# Substitutions in a minibinder against a GYD domain-containing protein

The target is a GYD domain-containing protein from Acidimicrobiales.

Target sequence: MPKAVMFGKYSTEAWKGAVEQGATARETQVRALFESLGASLDGFYMLPGGDWDFMLMVDVPGADTLAAVKKAVSPTGAVVAQDTRVIMTAAEFDASGSGSYNAPNG

Starting binder sequence: SEVEEYVARVREAVLRGDDGGVILVHAQVLKRPLRFAREYARAVERLAREEGSEKIRAYLQMFRILLEVKESQ

Predicted structure:
């Protein structure tokens, strides 16, 4: 099951909600959303510095799940920017590719 | 009905500005059988029309996108 990291930035209104209800409530809501789509939330972190407000790691059935979440969430205005990357463990990297090494041809 | 209970919960969450609460209700409905989720979507559509609420309509759009993903699984 592919693993992804998502960085996100809250609107001012979403920040007010996160402060009022707590970041743990926000994590519960995000976990429920991904679980409803057949995914699993591996971690949810608030980011005290930098340009991003939160980072999460998720196991998803496929890239279409990531796209669907982006399409569903963006029109609500709560997450005003996001950056999503597919990631793999070192072991997963070593296991990918069936014995072909495909160095850049140059 | 149980659908109407979820619709009431989402309405209350929208009224109090609780975006996370709306997401939670949607996620819970998406775990139900597809016929239940479709009935919920129709009921939320009626609510959006009756109240003239663009915010409820935006959350209905979110739900329909997510429901479409679930239907394809």

All structures and binding effects described here are computed, not measured.

## The contact faces of binder helices 2 and 4

L30Y+K31R+L66A is predicted to impair binding relative to the starting design, which remains the baseline. Originally, binder Leu30 rests on target Ser36, Lys31 forms a salt bridge with target Glu35, and Leu66 meets target Leu33, Leu37 and Ala72. The variant has no reliable pose, but alanine probably leaves that hydrophobic patch underfilled.

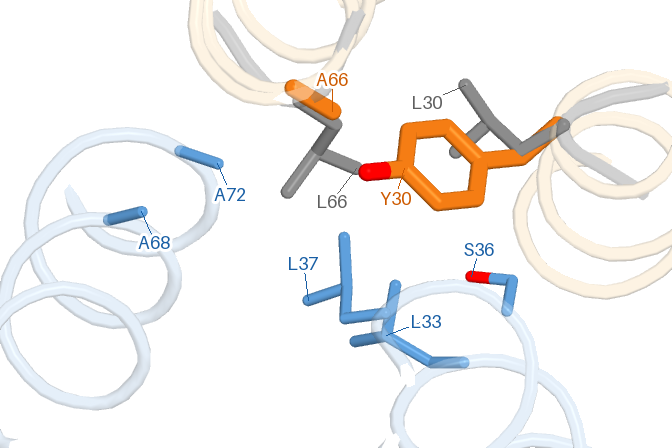
L66A and L30Y overlaid on the baseline pose, with old side chains gray, new ones orange and target residues, including Leu33, Ser36 and Leu37, blue. In every panel, a dashed line is a polar contact in that particular model; the discussion ignores those that don't recur across predictions.

A27R+Y59E+M62K is also predicted to impair binding. Binder Ala27 lies against target Ala32, Tyr59 against target Thr76, and Met62 against target Leu33, Ala72 and Thr76. The new contacts are uncertain, although burying charges on this largely nonpolar surface is plausibly costly.

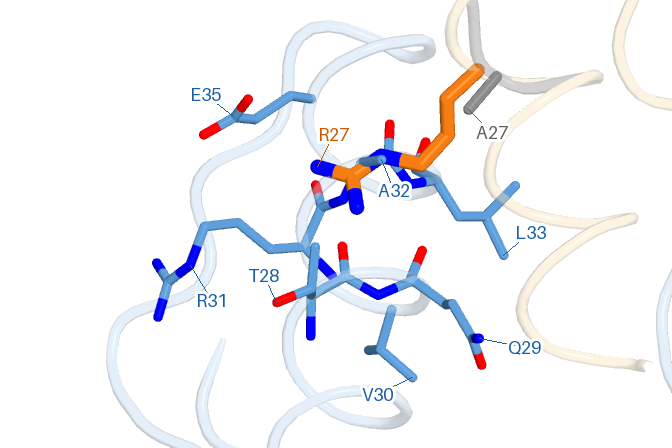
A27R overlaid on the baseline pose near target Gln29, Ala32 and Leu33.

With G20H+A27V, the prediction is impaired binding. In helix 2, binder Gly20 grazes target Gln29, while Ala27 meets target Ala32. Both replacements add bulk and may crowd the target helix, but no dependable pose confirms this.

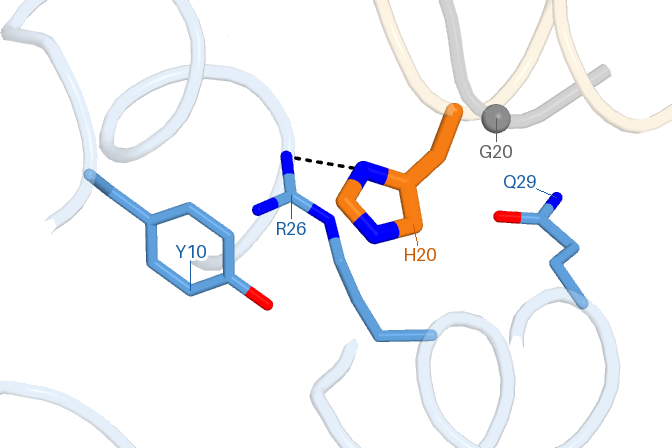
G20H with target Tyr10, Arg26 and Gln29.

The aromatic pair I23F+L66Y is predicted to impair binding. Binder Ile23 and Leu66 both contact target Leu33, from helices 2 and 4 respectively. The variant cannot be placed reliably; two rings may be too bulky here, or the tyrosine hydroxyl may be poorly accommodated.

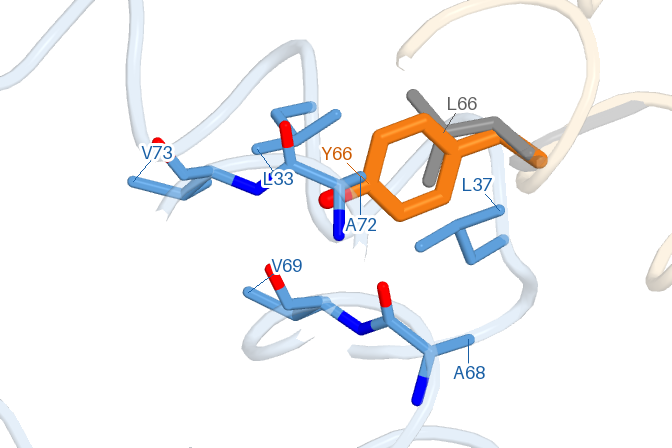
L66Y overlaid on the baseline pose near target Leu33, Leu37, Val69 and Ala72.

A43G+L66F is predicted to improve binding and becomes the baseline. Binder Phe66 keeps the leucine's contacts with target Leu33, Leu37 and Ala72 and adds target Val69, while binder Met62 trades target Leu33 for Val73. Position 43, in binder helix 3, has no persistent target contact before or after. Fuller hydrophobic packing by the ring is the likelier explanation, although the substitutions are not tested separately.

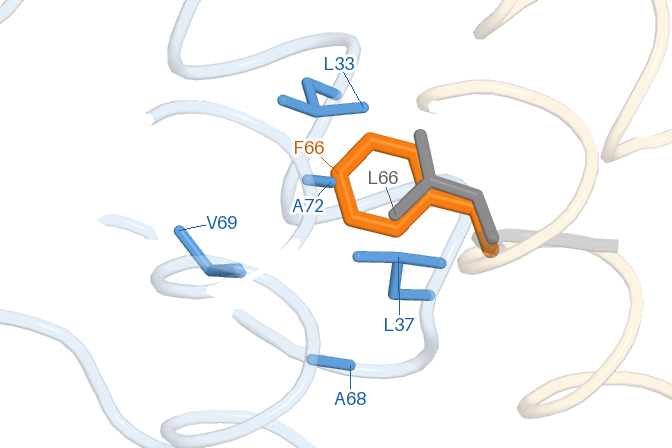
L66F with target Leu33, Leu37, Val69 and Ala72.

Adding D19L+K31M is predicted to improve binding further, and both are carried forward. Binder Asp19 has no stable target partner, whereas Leu19 reaches target Thr76. Binder Met31 gives up the salt bridge but still lies along target Glu35 and Ser36. Binder Ile23, Tyr59 and Met62 lose contact with target Gln29, Thr76 and Val73, respectively. Having less charge to desolvate along helix 2 may outweigh these losses.

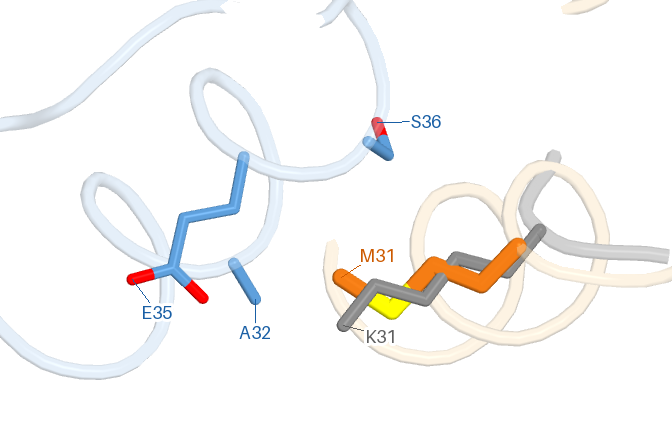
K31M with target Ala32, Glu35 and Ser36.

## The hydrophobic patch and the scaffold around it

P33G+R46E is predicted to impair binding severely. Neither binder Pro33, in a loop, nor Arg46, in helix 3, consistently touches the target, and the variant lacks a reliable pose. Contacts do not explain the result, though glycine may loosen the loop.

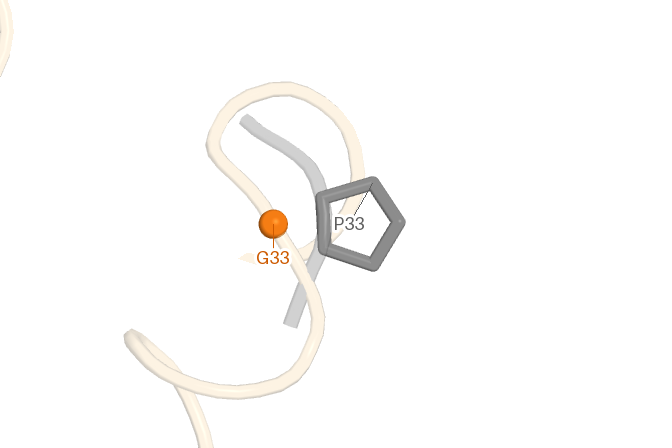
P33G overlaid on the baseline pose, with no target residue close enough to draw.

For G21P+F66Y, the predicted impairment is large. Binder Gly21 only brushes target Gln29, while Phe66 occupies the hydrophobic patch; their replacements cannot be placed with confidence. Proline may distort helix 2, and a second unfavorable design containing Tyr66 suggests that the patch tolerates a hydroxyl poorly.

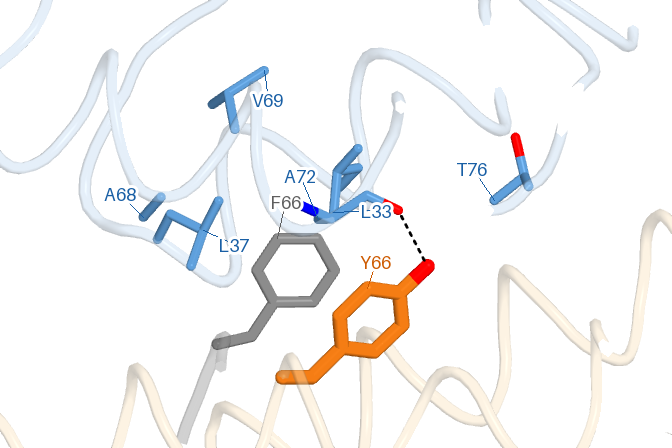
F66Y with target Leu33, Leu37, Val69 and Ala72.

Restoring two starting residues with M31K+F66L is predicted to impair binding sharply. Binder Lys31 regains its salt bridge to target Glu35, but Leu66 holds only target Leu37 and Ala72, losing Leu33 and Val69. Elsewhere, binder Leu19 shifts from target Thr76 to Ala78, Ile23 gains target Gln29, and Lys55 pairs with target Glu13. The salt bridges apparently cannot compensate for reduced hydrophobic packing.

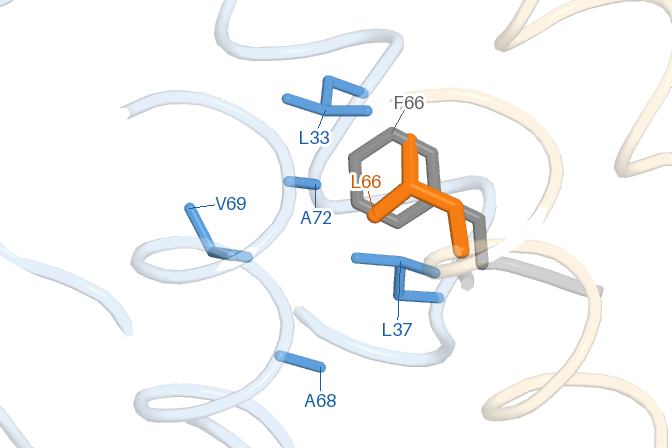
F66L with target Leu33, Leu37, Val69 and Ala72.

M62L+F66M is predicted to impair binding greatly. In the baseline, binder Met62 and Phe66 share target Ala72 from adjacent turns of helix 4. Both replacements are nonpolar, yet no trustworthy pose emerges, suggesting that shape matters alongside hydrophobicity.

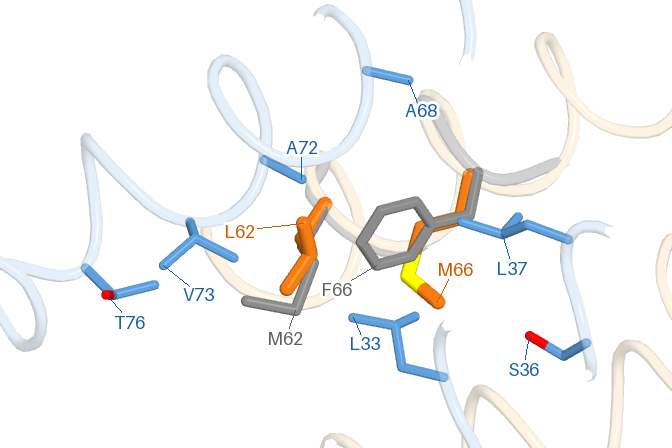
F66M and M62L overlaid on the baseline pose near target Leu33, Leu37, Ala72 and Thr76.

A27G+K70R brings a large predicted impairment. Binder Gly27 loses the alanine's contact with target Ala32, and Arg70 lacks even the lysine's glancing contact with target Ser36. Binder Leu19, Ile23 and Lys55 change contacts as they do with M31K+F66L. Removing the alanine methyl may both leave a gap and destabilize helix 2.

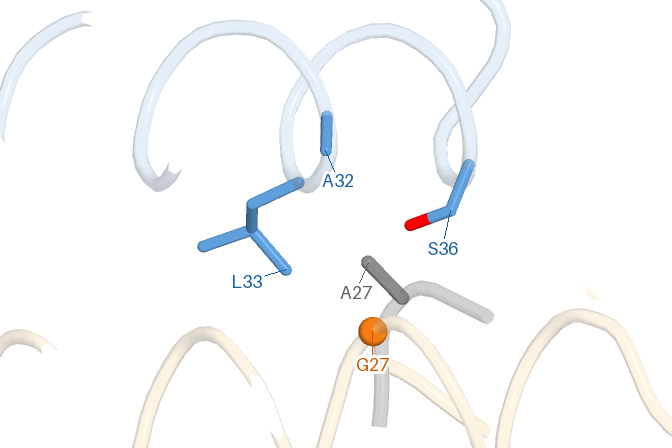
A27G with target Ala32, Leu33 and Ser36.

V10F+Y40F+R46E is predicted to improve binding and becomes the baseline. These positions, in binder helices 1 and 3, make no lasting target contact before or after, so any effect is presumably indirect. Binder Leu19 leaves target Thr76 for Tyr10, Arg26 and Ala78, and binder Leu30 loses its packing against target Ser36. Repacking within the binder may reposition helix 2. The tolerance of R46E here also points to P33G as the likelier problem in the earlier pair.

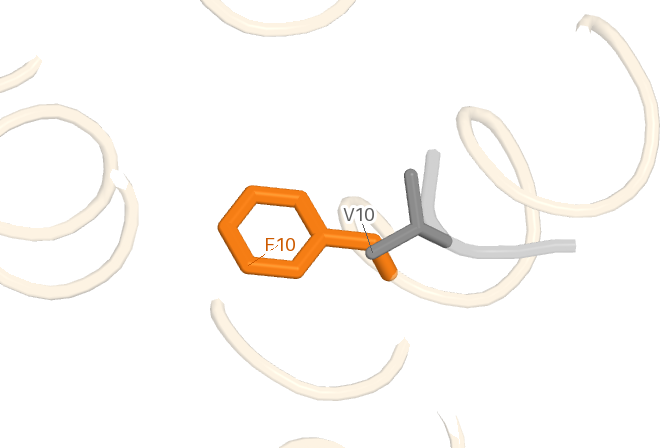
V10F, with no target residue close enough to draw.

## The binder's C-terminal end and neighboring helix 2

A27Q+Q73H is predicted to impair binding strongly. Binder Ala27 now sits against target Ala32 and Leu33, and the terminal Gln73 hydrogen-bonds to the backbone of target Leu37. The variant's pose is uncertain, but glutamine may be too large at 27, and histidine may not reproduce the hydrogen bond.

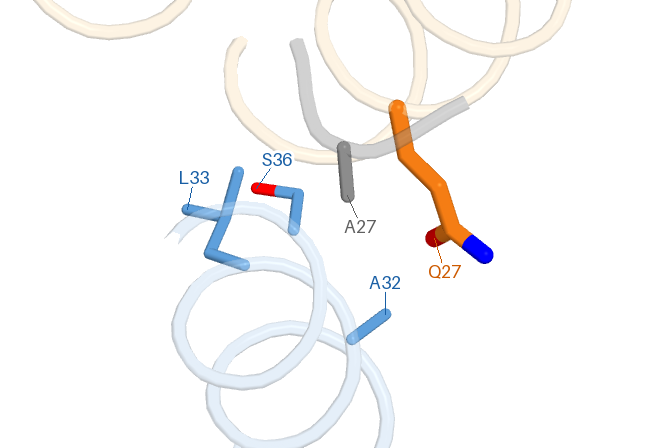
A27Q with target Ala32, Leu33 and Ser36.

The helix 4 substitutions V69A+S72A are predicted to impair binding. Binder Val69 contacts target Leu37, whereas the shorter Ala69 only skims target Ala68. Binder position 72 has no steady target partner in either form. Lost nonpolar contact is a plausible cause, even though binder Leu30 regains target Ser36.

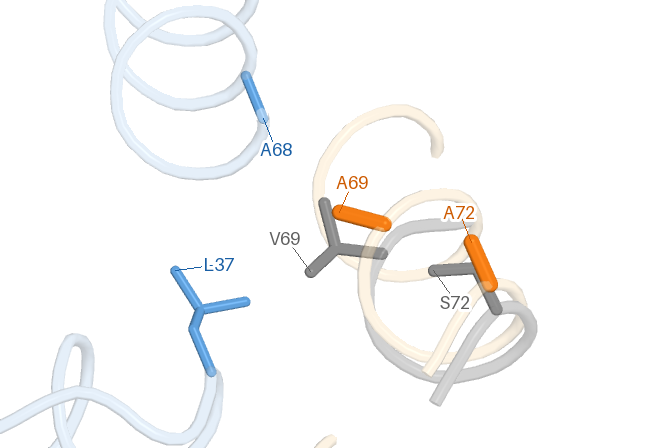
V69A and S72A with target Leu37 and Ala68.

With L30N+F66Q+K70Q, binding is predicted to be much impaired. In the baseline, binder Leu30 lightly touches target Leu33, Ser36 and Leu37, Phe66 covers the hydrophobic patch, and Lys70 hydrogen-bonds to the backbone of target Ser36. The new contacts are unresolved, but polar amides probably suit the target's leucines poorly.

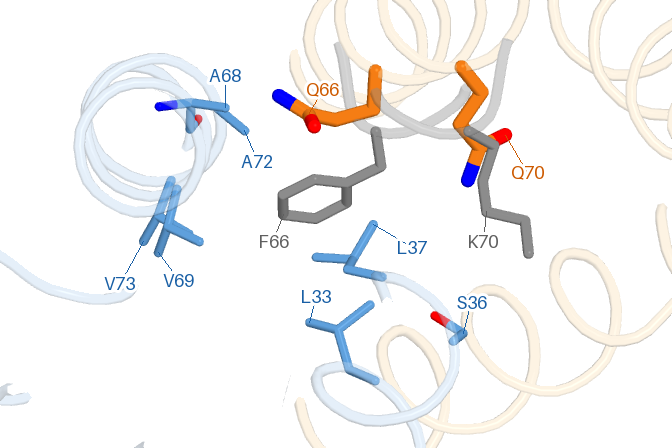
F66Q and K70Q overlaid on the baseline pose near target Leu33, Ser36, Leu37 and Ala72.

G21D+A58R+Q73L is predicted to impair binding markedly. Like their predecessors, binder Asp21 only grazes target Gln29, and Arg58 target Pro75 and Thr76. Binder Leu73 exchanges the hydrogen bond for faint contacts with target Leu37, Gly38 and Pro61. Binder Lys70 also loses its bond to target Ser36, although binder Leu30 regains packing there. Losing both backbone bonds may account for the decline, but the added charges could contribute.

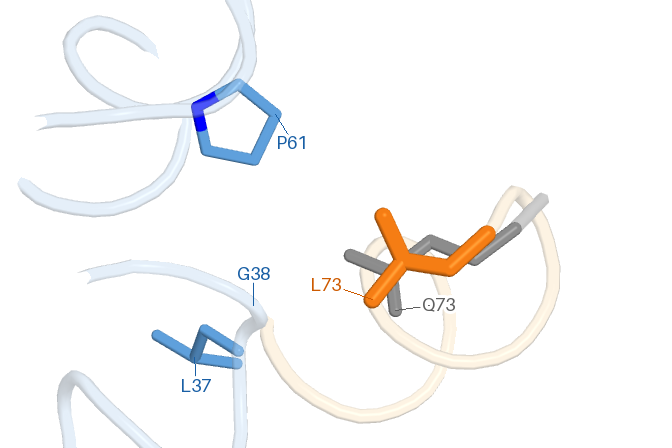
Q73L with target Leu37, Gly38 and Pro61.

## The whole interface

The best design carries V10F+D19L+K31M+Y40F+A43G+R46E+L66F. It is predicted to bind far better than the starting design, and its interface is modelled with confidence.

Best binder sequence: SEVEEYVARFREAVLRGDLGGVILVHAQVLMRPLRFAREFARGVEELAREEGSEKIRAYLQMFRIFLEVKESQ

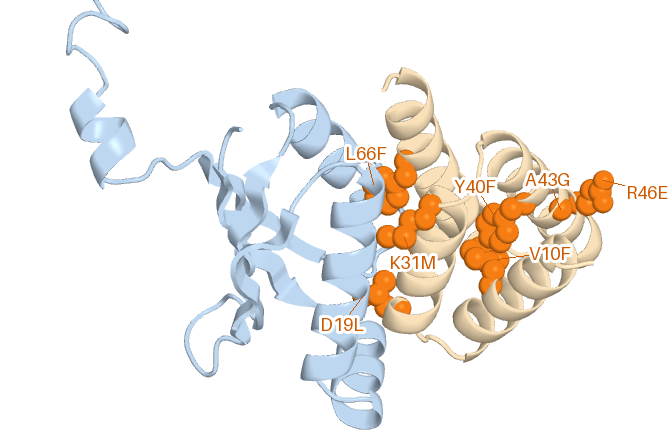
The final complex, with the target pale blue, the binder pale orange and side chains that differ from the start as orange spheres.

The predictions favor a closely fitted, largely nonpolar face on binder helices 2 and 4. At its center, binder Phe66 covers target Leu33, Leu37, Val69 and Ala72, flanked by the binder's Ile23, Met62, Ile65 and Val69. Along helix 2, they favor a small alanine at 27 and, as a pair, leucine at 19 and methionine at 31. Polar contacts complete the edges: binder Asp18 with target Gln21, binder Lys55 with target Glu13, and binder Lys70 and Gln73 with the target backbone at Ser36 and Leu37. Binder Tyr59 rests on target Thr76.

Because every design combines substitutions, single-position preferences remain inferences. With that caveat, the predictions argue against smaller or more polar residues at binder position 66, larger residues or glycine at 27, charges within the nonpolar face, shortening Val69, and giving up the C-terminal hydrogen bonds. They also disfavor changes likely to disturb the binder's backbone, such as introducing proline at 21 or replacing Pro33 with glycine.